A binder for this site has to cover exposed hydrophobic side chains on a set of β-strands while accommodating the lysine, arginine and acidic residues around them. The target is a bacterial protein annotated as containing a contractile injection system tube protein N-terminal domain, and the binder is a 94-residue helical minibinder. All structures and binding outcomes here are computed by a model rather than measured.

Target sequence: MAWDQQPIKGYLVDADTGERLEFQYNPNSISDEKSTDYATIKIPGMSHPRYQYVAGEPRRIAFKVELFKGPVKQKVDWLRSLQYPEHAGTMLKNAPHRVLLIFGDLYPGVTCIVRQVKARFFGLFDRDNLLPQRAEVDIVLEEYVDRSINWSEVRS

Starting binder: NRRIRRLQALIRLYTEIDADLRIDIVEDRRMLAASIRAYEEFAGTDSEEVREERREFIEYLKRSIVASKNNLVLNKRIKRNFREEIARLRRAAQ

Predicted starting complex, target first:
């Protein structure tokens, strides 16, 4: 008897090409951090400082995915490719591609840059070519927004 | 309008994902049947480690089929939400 038949799939999408990686097992936890930078202003004789808003730090989203179905090395290489720029010959043509994180209602298409991809290969390596059958990949994304966001947009 | 174009692109992306999900359901069902047959056929010769890997993959495929079906339902609602937001943005621009 199974009542846990409702897991939907998450995706990491290359925003430039539309190519995507489907999560084979959804992460069991996601770290989502937003920080704020304030300047602390000391006032002589006062017991507490004043604060001046400087800027918001970009939101960072971190999680782990497990790969075991299909060509594991190729999937890890695809993830790593999101950290490399596009060149035309020896000239830089474009920065690394941005990504869209799709994870149900929690992230219905959040534009990010890829900060880190850290892979660990394991399982029984292929007898003939030593290709791995499993990988765990730690991924760190940083939200990309090309405008300032008002507090009211966050609550709606 | 850039926000509207972004939402339209998301709707197209979700539509492509829906097509993938429909293919996944068909392929996962085929692979599930084949995996069950292999598990039964080689039960006498496979090591316990290999048998456990086959069981794990069988369970993964069962969950994947259910997840794909549920994803199609969710994606329909998410795309509706994007269309509603596009309508709101168009009214705000007059």
């Amino acid at each position: 008897m199974a009542w846990d038949q409702q897991p939907i799939k998450g995706y990491l999408v290359d925003a430039d090409t539309g190519e995507r990686l489907e999560f084979q097992y959804n992460p069991n936890s996601i770290s989502d951090e937003k920080s704020t930078d304030y300047a602390t202003i000391k006032i002589p004789g006062m017991s507490h400082p004043r604060y001046q808003y400087v800027a918001g730090e970009p939101r960072r989203i971190a999680f782990k995915v497990e790969l075991f179905k299909g060509p594991v090395k190729q999937k890890v290489d695809w993830l790593r490719s999101l950290q490399y720029p596009e060149h035309a010959g020896t000239m830089l043509k474009n920065a690394p591609h941005r990504v869209l994180l799709i994870f149900g209602d929690l992230y219905p298409g959040v534009t990010c840059i890829v900060r880190q991809v850290k892979a660990r290969f394991f399982g029984l390596f292929d007898r003939d070519n030593l290709l791995p059958q499993r990988a765990e990949v730690d991924i760190v994304l940083e939200e990309y927004v090309d405008r300032s966001i008002n507090w009211s947009e966050v609550r709606s | 309008n850039r926000r509207i174009r972004r939402l339209q692109a998301l709707i197209r992306l979700y539509t492509e994902i829906d097509a993938d999900l429909r293919i996944d359901i068909v392929e996962d069902r085929r692979m599930l049947a084949a995996s069950i047959r292999a598990y039964e056929e080689f039960a006498g010769t496979d090591s316990e480690e290999v048998r456990e890997e086959r069981r794990e993959f069988i369970e993964y495929l069962k969950r994947s089929i259910v997840a794909s079906k549920n994803n199609l339902v969710l994606n329909k609602r998410i795309k509706r939400n994007f269309r509603e937001e596009i309508a709101r943005l168009r009214r705000a621009a007059q």

At the start, L13, Y14 and I17 on the binder's first helix cover target V13, I102, P108 and Y11, while binder E16 and D20 pair with target R20. The second helix runs past target P7, I8 and K9. Each candidate is made from, and compared with, the working design, meaning the best so far.

## D28P+N71V

D28P+N71V is predicted to bind far more weakly, and the working design stays as it is. Binder N71, in the second helix, originally rests against target I8 and K9 and hydrogen-bonds to the K9 backbone, while binder D28 has no lasting contact. The candidate cannot be placed reliably on the target. Valine cannot form that side-chain hydrogen bond, and proline may distort the first helix, so either could be responsible.

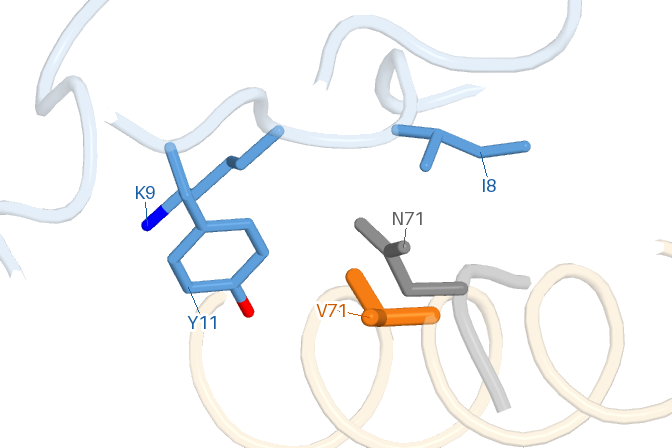
N71V near target I8, K9 and Y11, with the old side chain gray, the new one orange and target residues blue. Throughout, dashed lines are the polar contacts of just the one model drawn; the text counts only contacts that most of the models share.

## Y14L+Y60M

Predicted binding is about the same with Y14L+Y60M, which is not kept. Binder Y14 lies against target I102 and P108 and hydrogen-bonds to the P108 backbone, whereas leucine only grazes I102. On the second helix, methionine at 60 keeps the tyrosine's contact with target F68 and adds Y25 and E66. A loss and a gain may cancel, or neither may matter much.

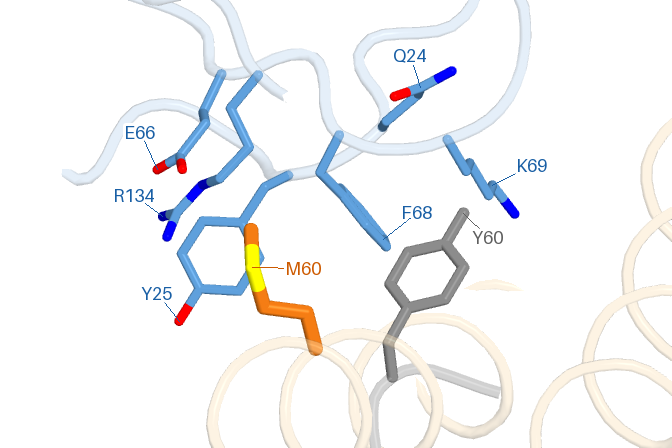
Y60M among target Q24, Y25, E66, F68, K69 and R134.

## E16P+A67Q

The E16P+A67Q candidate is predicted to bind more weakly and is dropped. Proline at binder position 16 gives up the salt bridge to target R20. Glutamine at 67 keeps alanine's contact with target K9 and trades packing on P7 for a hydrogen bond to its backbone. Proline lacks the backbone NH that a helix needs, making it a plausible culprit, though neither substitution is tested alone.

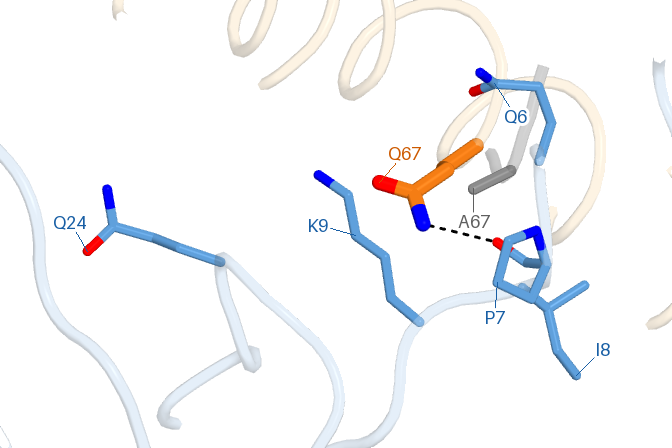
A67Q beside target Q6, P7, I8, K9 and Q24.

## N71T

With N71T, the binder is predicted to bind far more tightly, and this becomes the working design. Like asparagine, threonine touches target K9 and hydrogen-bonds to its backbone, although contact with I8 fades here. Binder F57 also comes to rest on target K69. These changes hardly explain so large a gain. Perhaps the shorter, branched side chain makes the same bond while seating the helix better.

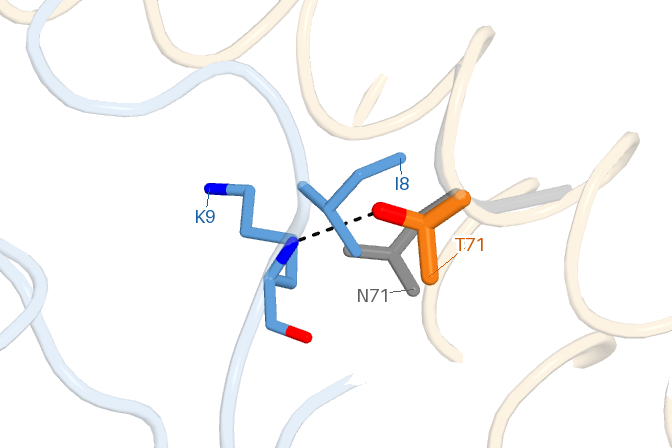
N71T next to target I8 and K9.

## D24E+E56K

D24E+E56K is predicted to tighten binding, and both substitutions join N71T in the working design. In the first helix, glutamate at 24 reaches a salt bridge with target K9 that the shorter aspartate does not make, though it remains near the like-charged target E22. Lysine at 56 gives up the glutamate's salt bridge with target R134 and finds no lasting partner.

Target K69 also gains a salt bridge from binder D28 and packing from binder M31 and Y60. Better pairing with these lysines is a reasonable explanation, but the credit belongs to the two substitutions together.

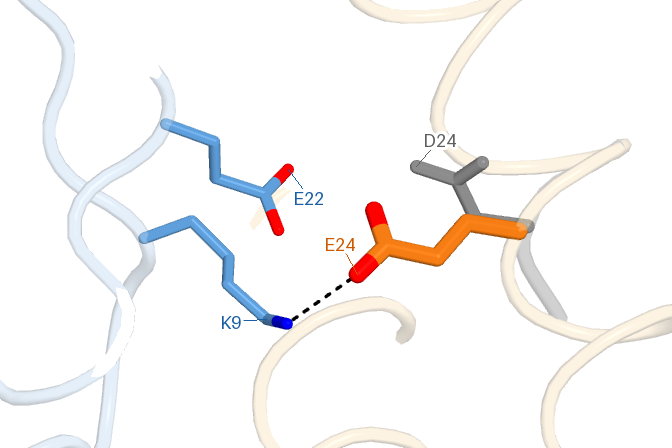
D24E with target K9 and E22.

## D20N+N70M

Weaker binding is predicted for D20N+N70M, so it is set aside. Asparagine at binder position 20 resembles aspartate in shape but lacks its charge, and the salt bridge with target R20 shrinks to a glancing touch. Methionine at 70 packs against target P7, which the original asparagine only brushes, while binder T71 loses the contact with target I8 that it has in the working design. The missing charge may outweigh the added packing.

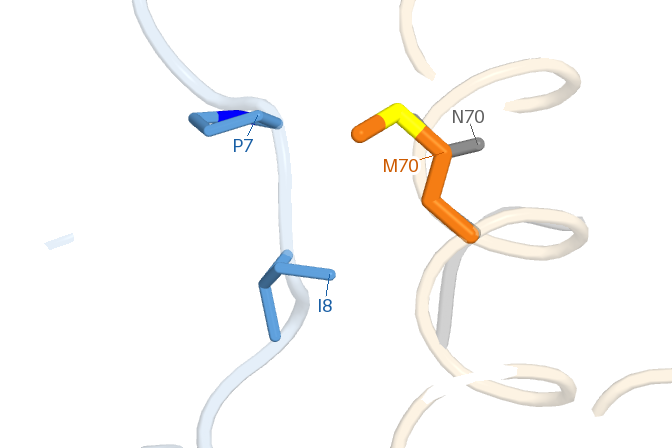
N70M beside target P7 and I8.

## F82I

F82I leaves predicted binding essentially unchanged and is not adopted. In the working design, binder F82 only skims target P108, and the smaller isoleucine has no lasting contact. This part of the second helix seems to contribute little.

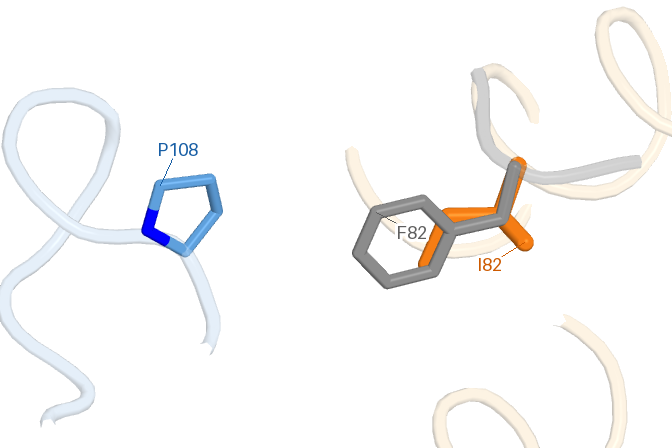
F82I near target P108.

## E16N

For E16N, the model predicts no real change in binding, and the working design stands. The salt bridge from binder position 16 to target R20 gives way to a hydrogen bond involving backbone. The charge here seems dispensable, perhaps because binder D20 still pairs with the same arginine.

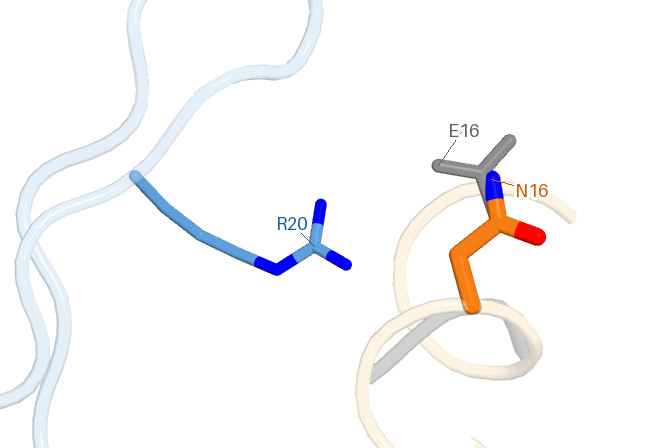
E16N beside target R20.

## E16Y

E16Y is predicted to bind about as tightly as the working design and is not kept. Tyrosine makes only slight contact with target R20, and binder I17 stops packing on that arginine. Since two quite different neutral residues are tolerated, the lost salt bridge is an unlikely explanation for the earlier E16P+A67Q result.

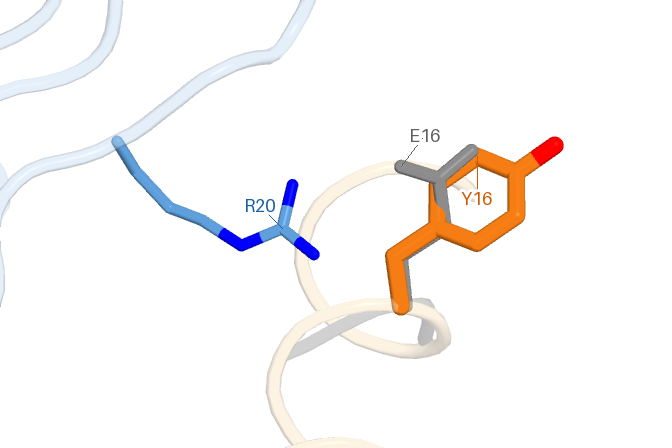
E16Y beside target R20.

## I17E

The I17E candidate is predicted to bind far more weakly and is discarded. Binder I17 packs against target Y11 and R20. Glutamate keeps those contacts and even adds a salt bridge to R20, while binder T71 loses its packing on target K9. The likely cost is stripping water from a carboxylate in a spot suited to a hydrocarbon side chain. A new salt bridge does not necessarily repay that penalty.

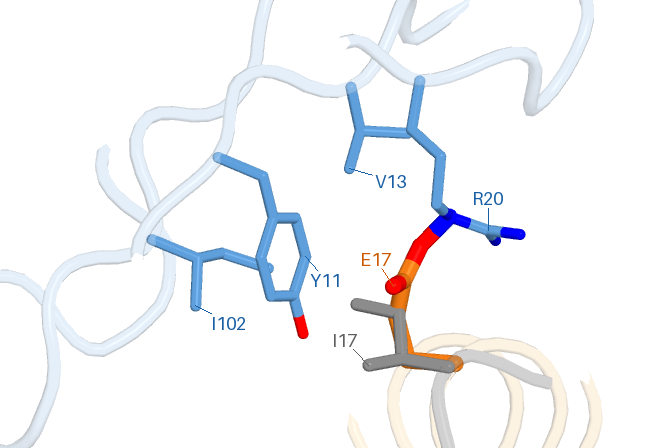
I17E among target Y11, V13, R20 and I102.

## D20I

D20I weakens predicted binding, so aspartate stays. Isoleucine hardly meets target R20, the salt bridge disappears, and binder I17 loses its packing on the arginine. That packing is also lost with E16Y at no evident cost, which points to the charge. Together with D20N+N70M, this suggests that D20 is the more important of the binder's acids facing R20.

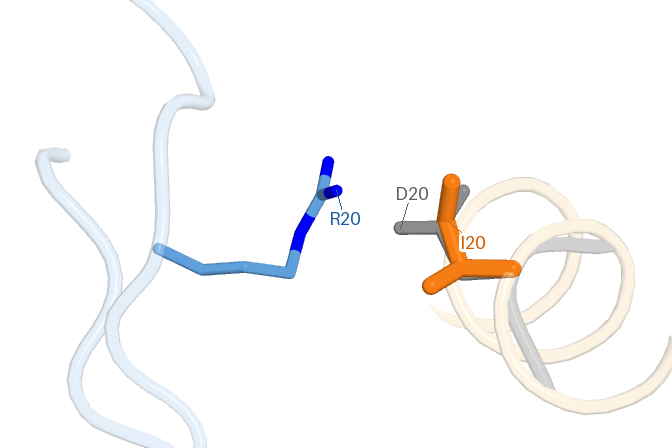
D20I next to target R20.

## T71N

Restoring asparagine with T71N gives a candidate predicted to bind more weakly, and threonine is retained. Both residues touch target I8 and hydrogen-bond to the K9 backbone, but here only threonine also packs against K9. Asparagine does make that contact in the starting binder, so it cannot be the whole explanation. Still, the preference for threonine holds with D24E+E56K present.

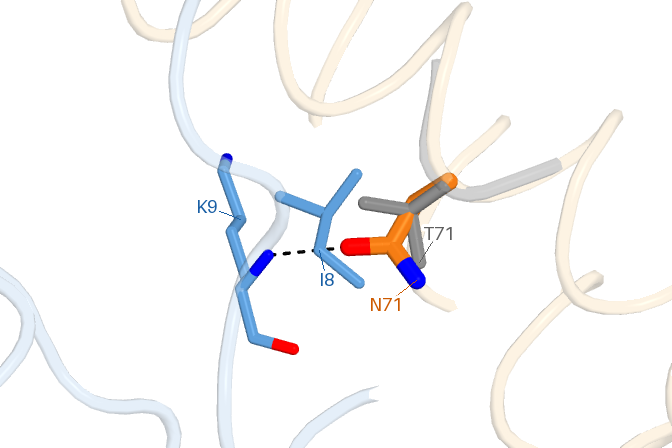
T71N with target I8 and K9.

## L10V+R63I

L10V+R63I makes little difference to predicted binding and is not carried forward. Binder L10 lightly touches target L100, P108 and G109, and valine brushes only P108. Isoleucine at 63 packs on target P7, where arginine has no lasting contact. Either both effects are small or they offset each other.

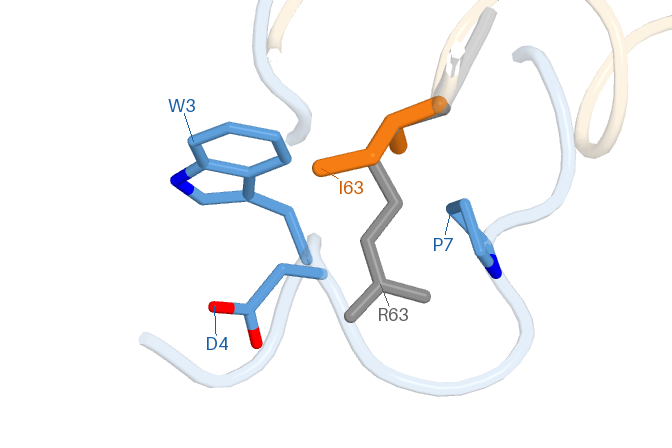
R63I near target W3, D4 and P7.

## R12Y

Binding is predicted to hold level with R12Y, leaving the working design unchanged. Neither arginine nor tyrosine at this first-helix position keeps contact with the target, which probably explains why exchanging a charge for a ring matters so little.

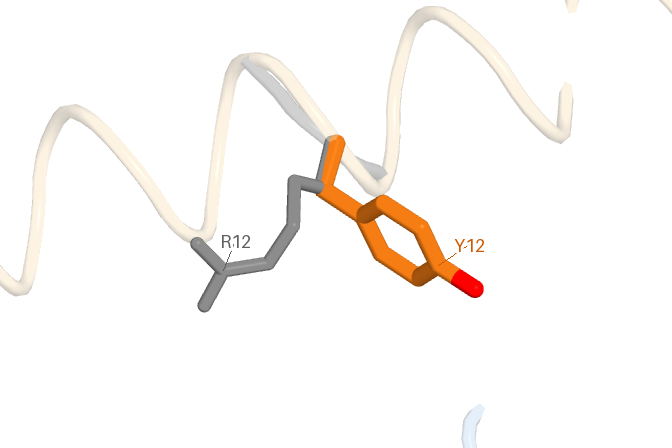
R12Y, with no target residue close enough to draw.

## A9Q

With A9Q, predicted binding stays much as it is, and the substitution is not kept. Binder position 9 makes no sustained target contact with either residue. A salt bridge appears elsewhere, between binder E53 and target R134, without evident benefit.

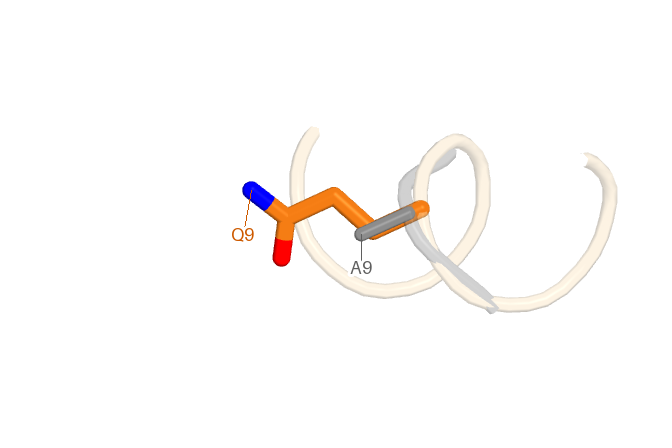
A9Q, with no target residue near enough to show.

## What the target favors

The best design carries D24E+E56K+N71T. It is predicted to bind far more tightly than the starting binder, and its modelled interface is confident.

Final binder: NRRIRRLQALIRLYTEIDADLRIEIVEDRRMLAASIRAYEEFAGTDSEEVREERRKFIEYLKRSIVASKNTLVLNKRIKRNFREEIARLRRAAQ

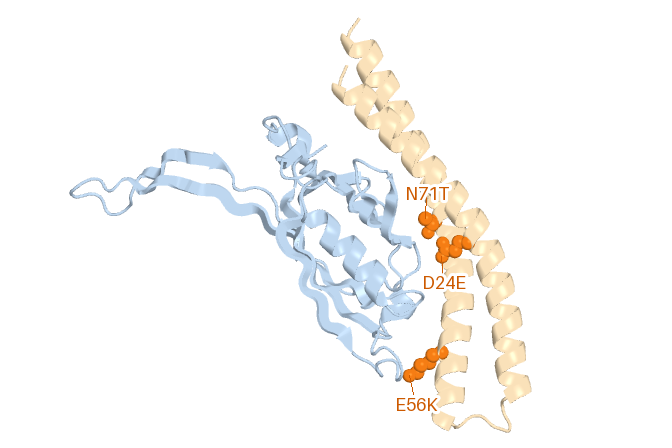
The final complex, with the target pale blue, the binder pale orange and the side chains that differ from the start as orange spheres.

On the first helix, the predictions favor a hydrophobic side chain at binder position 17 against target Y11, and an acid at 20 to pair with target R20. Binder L13 and Y14 cover the adjoining target V13, I102 and P108, although neither is tested alone. Glutamate at 24, favored together with lysine at 56, reaches target K9, while binder D28, M31 and Y60 surround target K69.

On the second helix, the clearest preference is threonine at binder position 71, a compact side chain that packs on target I8 and K9 and hydrogen-bonds to the K9 backbone. Binder positions 9, 12, 16 and 82 tolerate the non-proline replacements tried. The predictions argue against placing an acid at 17, removing the charge at 20 or returning to asparagine at 71. Prolines in the first helix also look risky, though they appear only in paired substitutions.